The target is prefoldin subunit 5 from Saccharomycetales.

Target sequence: MSQQKIDLTKLNLEQLNTVKQQFSQELQHFQQSLQALLVAKNKFLECIDDIKTISAKENENQSIMMPASSSLYIPAVIKDNQMFMVDVGTGYFVDKSAQDAIIFYQKKVDKLEKESLVIQNIIKEKGISASAIDQQIRQAAVKQHEDSKRNPQSAGAA

Starting minibinder: METIFERYERLLREYQRGELTPEEKEEFVDLALRLYRLGMQFVDPRTGRPVTFEEFEEILKEAMAQ

Computed backbone of the complex, before any changes:
């Protein structure tokens, strides 16, 4: 459907403000969706970086402690720093080599990048339309003011 | 520059001093969950058995509630 079927120059100020409010709500929705995709992408990129760090030979047998209470800690060790548990999307975990786990997460990143690009283009198009609406609102406000001058109302209010 | 292990150990020391902010508590939980998901085996010293994911989440959330 083409945006050109709406001629902004034919709308009055009230109609223009209504269109602006609708565009602003749509733009906010897409901006929120983009932010969520970027957060998800960054988490997968961190997973890739963590796999590279953990799989390095110097981190063989790395251990940490997790707090459970003020006096109890739960130890953890890496059993095999070359094998990683990967969540395949349903809470089901599959063991993968470091290389395969990185490929898996990179595929997730690539998909999110493609989705983000689509949304970024929508945001750009709506941003251009919002600017055109704002310009028409300004022009309509000026014209309405000049039409008021032809009536015996105030002569340009100061 | 900071590895996941270095970041975890830094936040653990802040936990031990009682100095974790709410934001840092969320960060610490996220790091621990990532380490679990990446295959670290957490063994409960009371039972001698590996901690399940559900048990891990519960233990960690209770520790952060302190």
């Amino acid at each position: 459907m083409s945006q050109q079927k709406i001629d902004l120059t034919k709308l009055n100020l009230e109609q223009l403000n209504t269109v602006k409010q609708q565009f602003s709500q749509e733009l906010q929705h897409f901006q929120q969706s983009l932010q969520a995709l970027l957060v998800a992408k960054n988490k997968f990129l961190e997973c890739i970086d963590d796999i590279k760090t953990i799989s390095a030979k110097e981190n063989e047998n790395q251990s940490i402690m997790m707090p459970a209470s003020s006096s109890l800690y739960i130890p953890a060790v890496i059993k095999d720093n070359q094998m990683f548990m990967v969540d395949v999307g349903t809470g089901y975990f599959v063991d993968k080599s470091a290389q395969d786990a990185i490929i898996f997460y990179q595929k997730k990143v690539d998909k999110l990048e493609k989705e983000s690009l689509v949304i970024q283009n929508i945001i750009k198009e709506k941003g251009i339309s919002a600017s055109a609406i704002d310009q028409q609102i300004r022009q309509a406000a000026v014209k309405q003011h000049e039409d008021s001058k032809r009536n015996p109302q105030s002569a340009g209010a100061a | 520059m900071e590895t996941i292990f270095e970041r975890y150990e830094r936040l653990l020391r802040e936990y031990q001093r009682g100095e974790l902010t709410p934001e840092e508590k969320e960060e610490f939980v996220d790091l621990a969950l990532r380490l679990y998901r990446l295959g670290m085996q957490f063994v409960d010293p009371r039972t001698g058995r590996p901690v399940t994911f559900e048990e891990f989440e519960e233990i960690l959330k209770e520790a952060m509630a302190q």

All structures and outcomes here are computed, with each verdict resting on how a predicted interface scores and none on a laboratory measurement.

The first candidate is Ile4→His + Phe42→Ile. Ile4, in the binder's first helix, rests against target Asp50, while Phe42, on the binder's strand, lies among target Ile64, Met66, Ile74 and Ala76. The pair is inferior by the score to the starting design, which remains the baseline. The model cannot place the variant with confidence. Isoleucine may fill the hydrophobic patch less well than a phenyl ring, but the histidine could also be responsible.

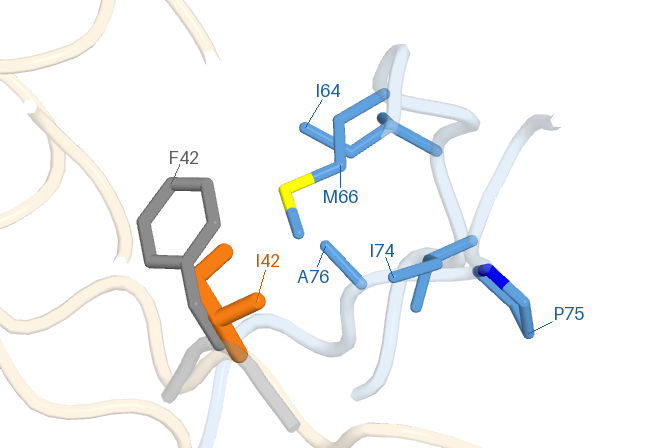
Phe42→Ile near target Ile64, Met66, Ile74 and Ala76, with the old side chain in gray, the new one in orange and target residues in blue. In every panel, a dashed line is a polar contact in that particular model; only those that persist from model to model count as bonds in the text.

Leu38→Arg alters a residue in the binder's second helix that touches target Asp50 and Ile54. The change is predicted to be deleterious and is dropped. No reliable pose emerges, so although arginine could in principle pair with Asp50, the site probably has trouble accommodating a long, charged side chain.

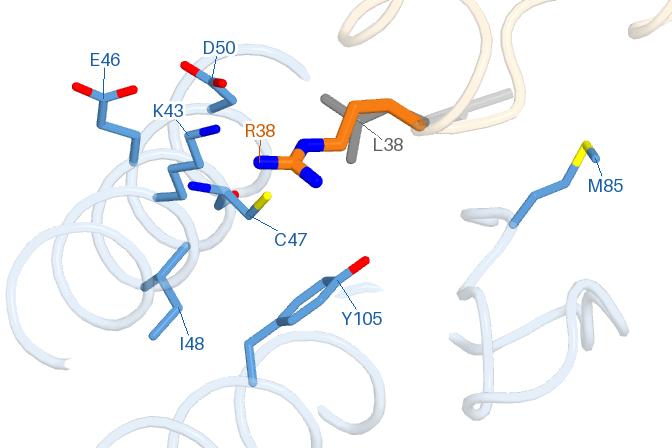
Leu38→Arg, laid onto the baseline's pose, with target residues including Glu46, Cys47, Asp50 and Met85.

Phe5→Gln replaces a first-helix ring that contacts target Ile54, Asn59, Gln62, Ile64 and Ile78. The modelled interface deteriorates, and the baseline stands. The variant's position on the target is uncertain, plausibly because a polar amide is a poor substitute for a ring against three isoleucines.

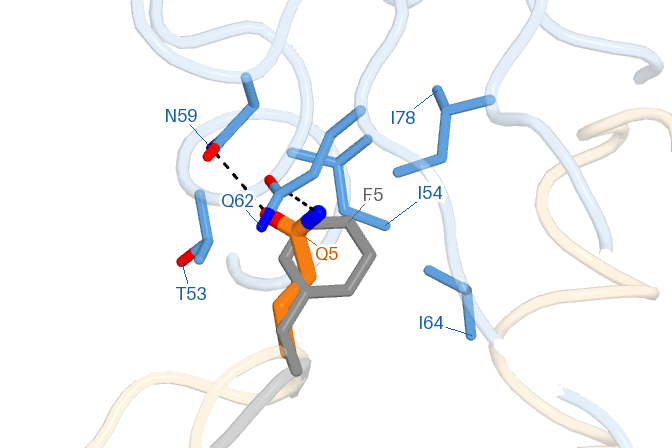
Phe5→Gln among target Ile54, Asn59, Gln62, Ile64 and Ile78.

In the binder's second helix, Phe28→Leu changes a side chain that leans on target Pro67. By the model, this candidate is less likely to bind, and Phe28 stays. There is no dependable pose to inspect. Aromatic faces stack well on proline rings, and leucine, though hydrophobic, may lack the necessary reach or flatness.

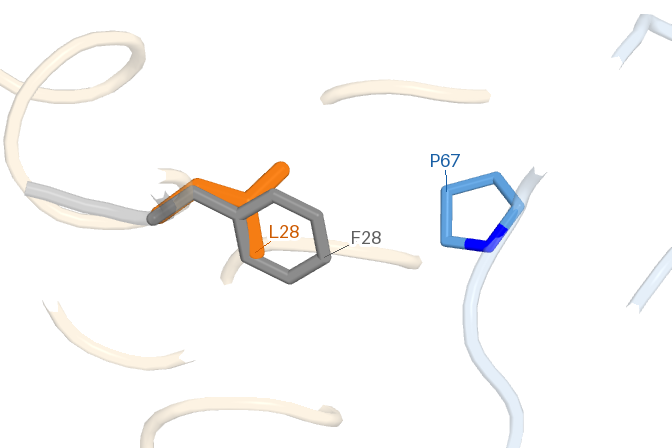
Leu38's helix neighbour Phe28→Leu, laid onto the baseline's pose, beside target Pro67.

Leu38→Gly removes the binder side chain that lies against target Asp50 and Ile54. The result is far superior by the score and becomes the baseline. Gly38 only grazes target Ile54, Met83 and Phe84. Nearby, binder Leu35 now meets target Ile64, which binder Phe5 no longer touches, and binder Arg37 forms a backbone hydrogen bond with target Met85. Taken with the arginine result, this suggests that a side chain at position 38 is an obstruction, and that removing it lets the neighbouring backbone settle against the target.

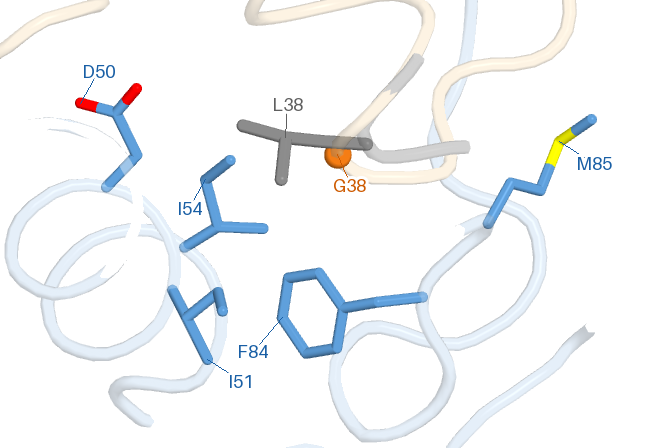
Leu38→Gly with target Asp50, Ile51, Ile54, Phe84 and Met85.

Gln16→Glu puts a charge on a first-helix residue of the binder that hydrogen-bonds to target Tyr73. It is predicted to be neutral and is not adopted. Glutamate keeps the bond, presumably because either side chain can accept a hydrogen from the tyrosine hydroxyl. Binder Val51 also gains a contact with target Ile74, to no evident advantage.

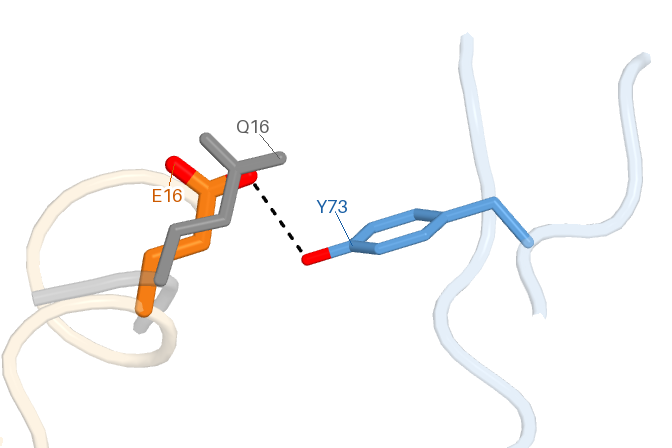
Gln16→Glu beside target Tyr73.

Phe5→Gln is then applied to the Gly38 baseline, in which the binder's ring touches target Ile54, Asn59 and Gln62. The modelled interface deteriorates sharply, and the change is again discarded. As before, the binder has no well-defined placement. The agreement between two backgrounds suggests that the ring's broad nonpolar surface matters even without its contact with target Ile64.

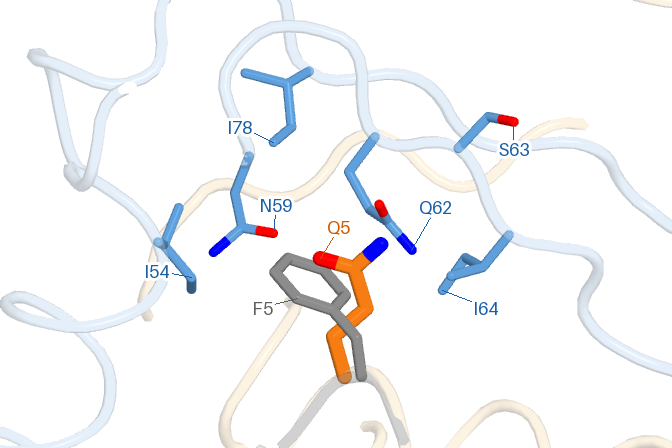
Phe5→Gln, laid onto the baseline's pose, with target residues including Ile54, Asn59 and Gln62.

Ile4→Asn + Met40→Tyr changes the binder residue beside target Asp50 together with a strand residue that nestles among target Ser63, Ile64, Ala76, Val77 and Ile78. The model rates this candidate much less likely to bind, so neither change is kept. No trustworthy pose is found. A rigid tyrosine may not fit where flexible methionine does, or asparagine may give up useful packing, and the two effects cannot be separated.

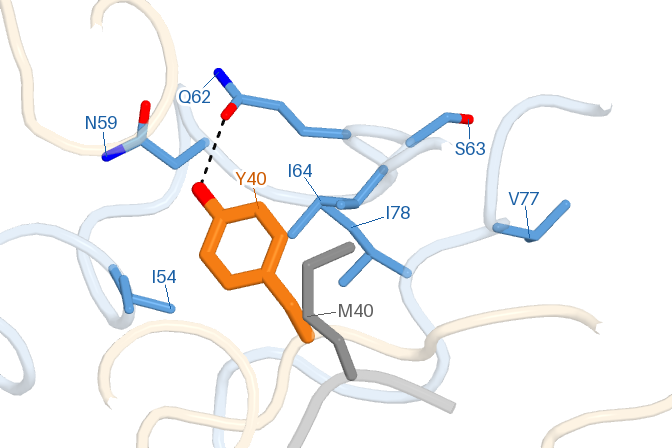
Met40→Tyr with target residues including Ser63, Ile64, Val77 and Ile78.

Gln41→Glu concerns a binder strand residue whose backbone hydrogen-bonds to that of target Val77 and which also lies against target Lys79. This change is predicted to be beneficial and joins the baseline. Glu41 preserves both contacts and adds a salt bridge to Lys79. The likely explanation is that glutamate supplies a complementary charge in nearly the same shape, leaving the strand pairing undisturbed.

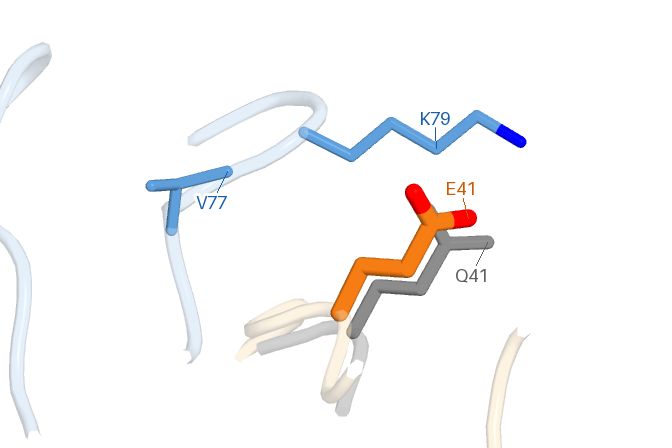
Gln41→Glu with target Val77 and Lys79.

Tyr8→Phe removes a hydroxyl from the binder's first helix, where the tyrosine contacts target Ile64 and Met65 and hydrogen-bonds to the Met65 backbone. The candidate is markedly inferior by the score, and tyrosine is retained. Phe8 touches only Ile64, and two other contacts disappear: binder Ile4 with target Asp50, and binder Leu35 with target Ile64. The hydroxyl therefore appears to be an anchor that also helps hold the surrounding helices in position.

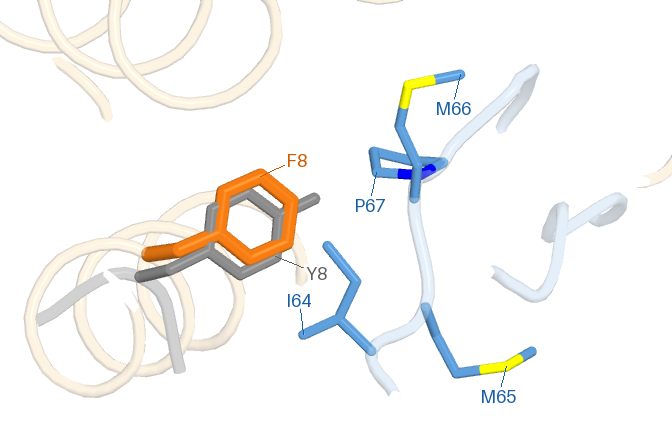
Tyr8→Phe with target Ile64, Met65, Met66 and Pro67.

Glu14→Lys reverses a charge in the binder's first helix, at a position with no persistent target contact. The score is essentially unmoved, as is the baseline. Lysine finds no steady partner either, which probably explains why the sign of the charge matters so little.

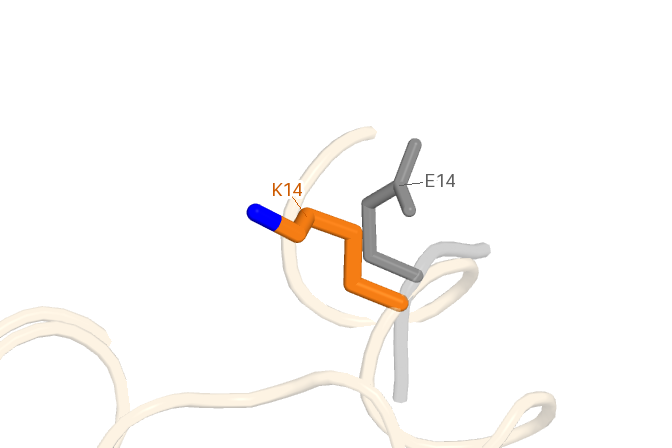
Glu14→Lys, with no target residue near enough to be drawn.

Val43→Ile + Phe56→Val enlarges one binder side chain and shrinks another. Val43, on the strand, makes a backbone hydrogen bond with target Pro75, and Phe56, in the third helix, rests on target Met66. The modelled interface improves, and both changes are carried forward. Each new residue keeps its predecessor's contact, while binder Phe53 gains target Phe93, and binder Leu60 and Ala63 both reach target Pro67. A smaller residue at position 56 might let the third helix sit closer, but neither change is tested alone, so the credit belongs to the pair.

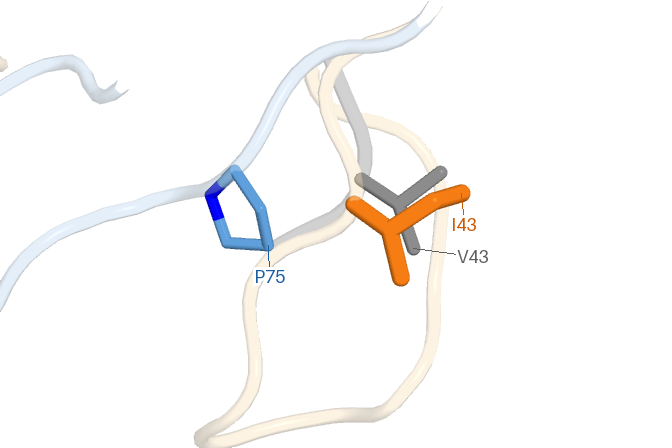
Val43→Ile beside target Pro75.

Phe53→Met + Ile59→Thr falls within the binder's third helix, where Phe53 touches target Phe93 and Ile59 touches target Met66, Ala68 and Ile74. The combination is predicted to be neutral and is set aside. Met53 still reaches Phe93, and Thr59 keeps Met66 and Ala68 but loses Ile74. Enough packing apparently survives for that loss to be tolerated.

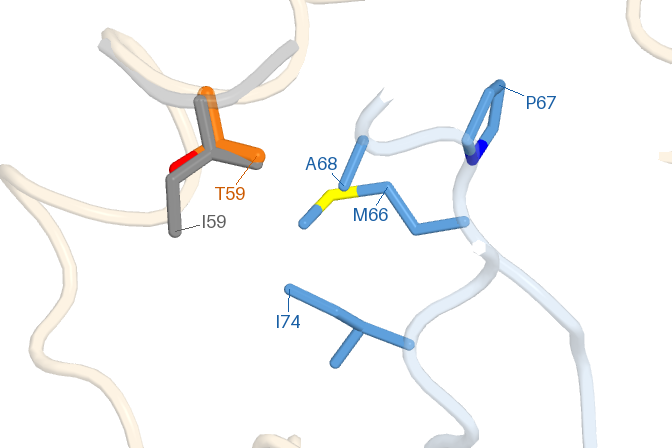
Ile59→Thr with target Met66, Pro67, Ala68 and Ile74.

Glu9→Gln + Arg34→Tyr removes two charges from the binder. Glu9, in the first helix, only brushes target Ile64, whereas Arg34, in the second, forms salt bridges with target Glu46 and Asp50. The prediction is strongly deleterious, and the baseline is unchanged. The model yields no credible arrangement of the complex. Those salt bridges are necessarily forfeited, but the cause could equally be the fit of the tyrosine or the change at position 9.

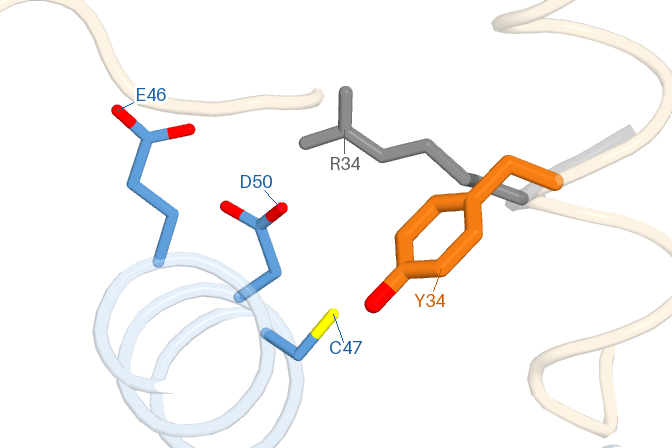
Arg34→Tyr with target Glu46, Cys47 and Asp50.

Glu62→Ala shortens a residue in the binder's third helix that has no lasting contact with the target. By the model, binding is about as likely as before, and the change is not taken up. Alanine likewise stays clear of the target and suits a helix, so it probably disturbs little. A new contact between binder Gln66 and target Ser69 brings no discernible benefit.

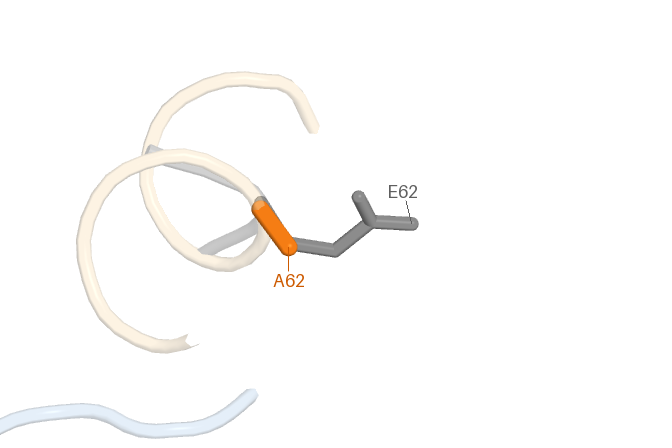
Glu62→Ala, which has no target residue close enough to show.

Glu24→Asp trims an acidic side chain in the binder's second helix, also without a regular target partner. This candidate is level with the baseline by the score and does not replace it. Aspartate keeps the charge and makes no steady contact, so the target presumably encounters much the same surface.

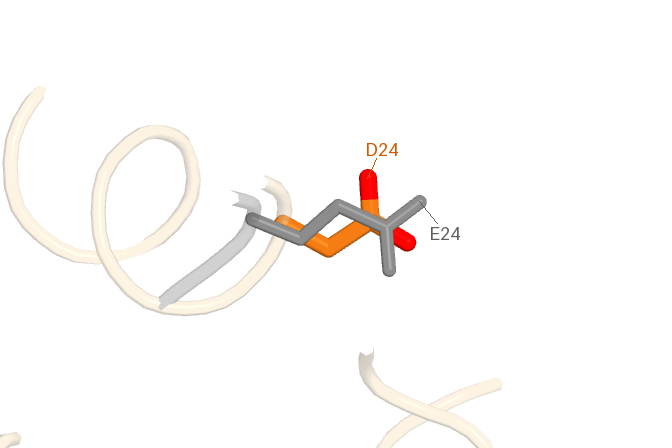
Glu24→Asp, with no target residue within drawing range.

Arg34→Phe + Met64→Val exchanges the binder arginine that bridges to target Glu46 and Asp50, along with a third-helix methionine that has no consistent target contact. The modelled interface holds steady, and the baseline is kept. Val64 remains out of contact, but Phe34 lies against target Cys47, Asp50, Ile51 and Ile54. Binder Ile4 gains target Thr53 and Ile54, binder Arg7 meets target Glu46, and binder Phe53 loses target Phe93. The new packing may offset the missing salt bridges. Neither their loss nor an aromatic ring at position 34 is therefore enough to explain the earlier result with Glu9→Gln + Arg34→Tyr.

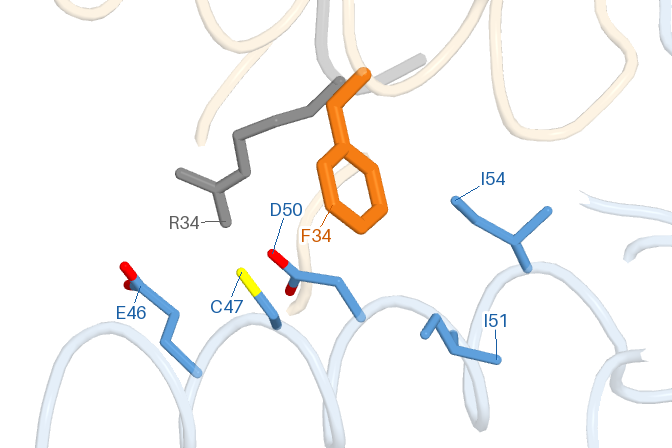
Arg34→Phe with target Glu46, Cys47, Asp50, Ile51 and Ile54.

The best design overall carries Leu38→Gly + Gln41→Glu + Val43→Ile + Phe56→Val. It is far superior to the starting design by the score, and its interface is predicted with confidence.

Final minibinder: METIFERYERLLREYQRGELTPEEKEEFVDLALRLYRGGMEFIDPRTGRPVTFEEVEEILKEAMAQ

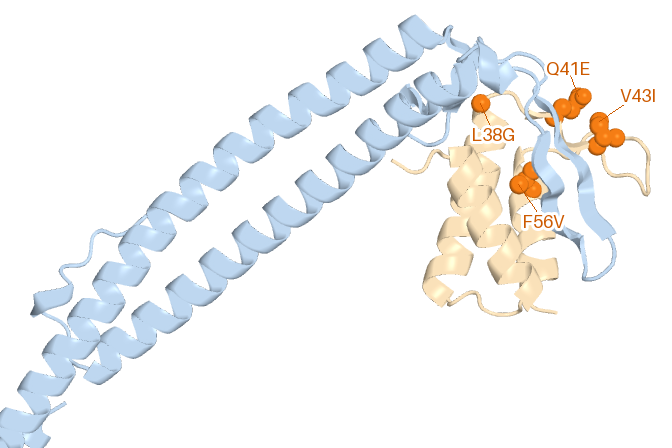
The final complex, with the target in pale blue, the binder in pale orange and the side chains that differ from the start as orange spheres.

For this target, the predictions favor a binder strand that pairs with the backbone at target Pro75, Val77 and Lys79, with an acidic side chain at binder position 41 to meet Lys79. Glycine is preferred at binder position 38, apparently leaving room for the backbone bond between binder Arg37 and target Met85. On the strand, binder Met40 and Phe42 cover the hydrophobic surface around target Ile64, Ile74 and Ala76, and both are sensible to keep, although each is replaced only alongside a change at Ile4.

In the binder's helices, the predictions favor phenylalanine at position 5 against target Ile54, phenylalanine at 28 against target Pro67, and tyrosine at 8 to hydrogen-bond with the backbone of target Met65. Nonpolar residues in the third helix cover target Met66, Pro67 and Ala68, with valine at binder position 56 favored in combination with isoleucine at 43. Binder position 34 accepts salt-bridging arginine or, at least alongside Val64, phenylalanine, and positions 14, 16, 24 and 62 tolerate the changes tried. By the model, the things to avoid are a bulky side chain at binder position 38, glutamine at 5, leucine at 28 and the loss of the Tyr8 hydroxyl.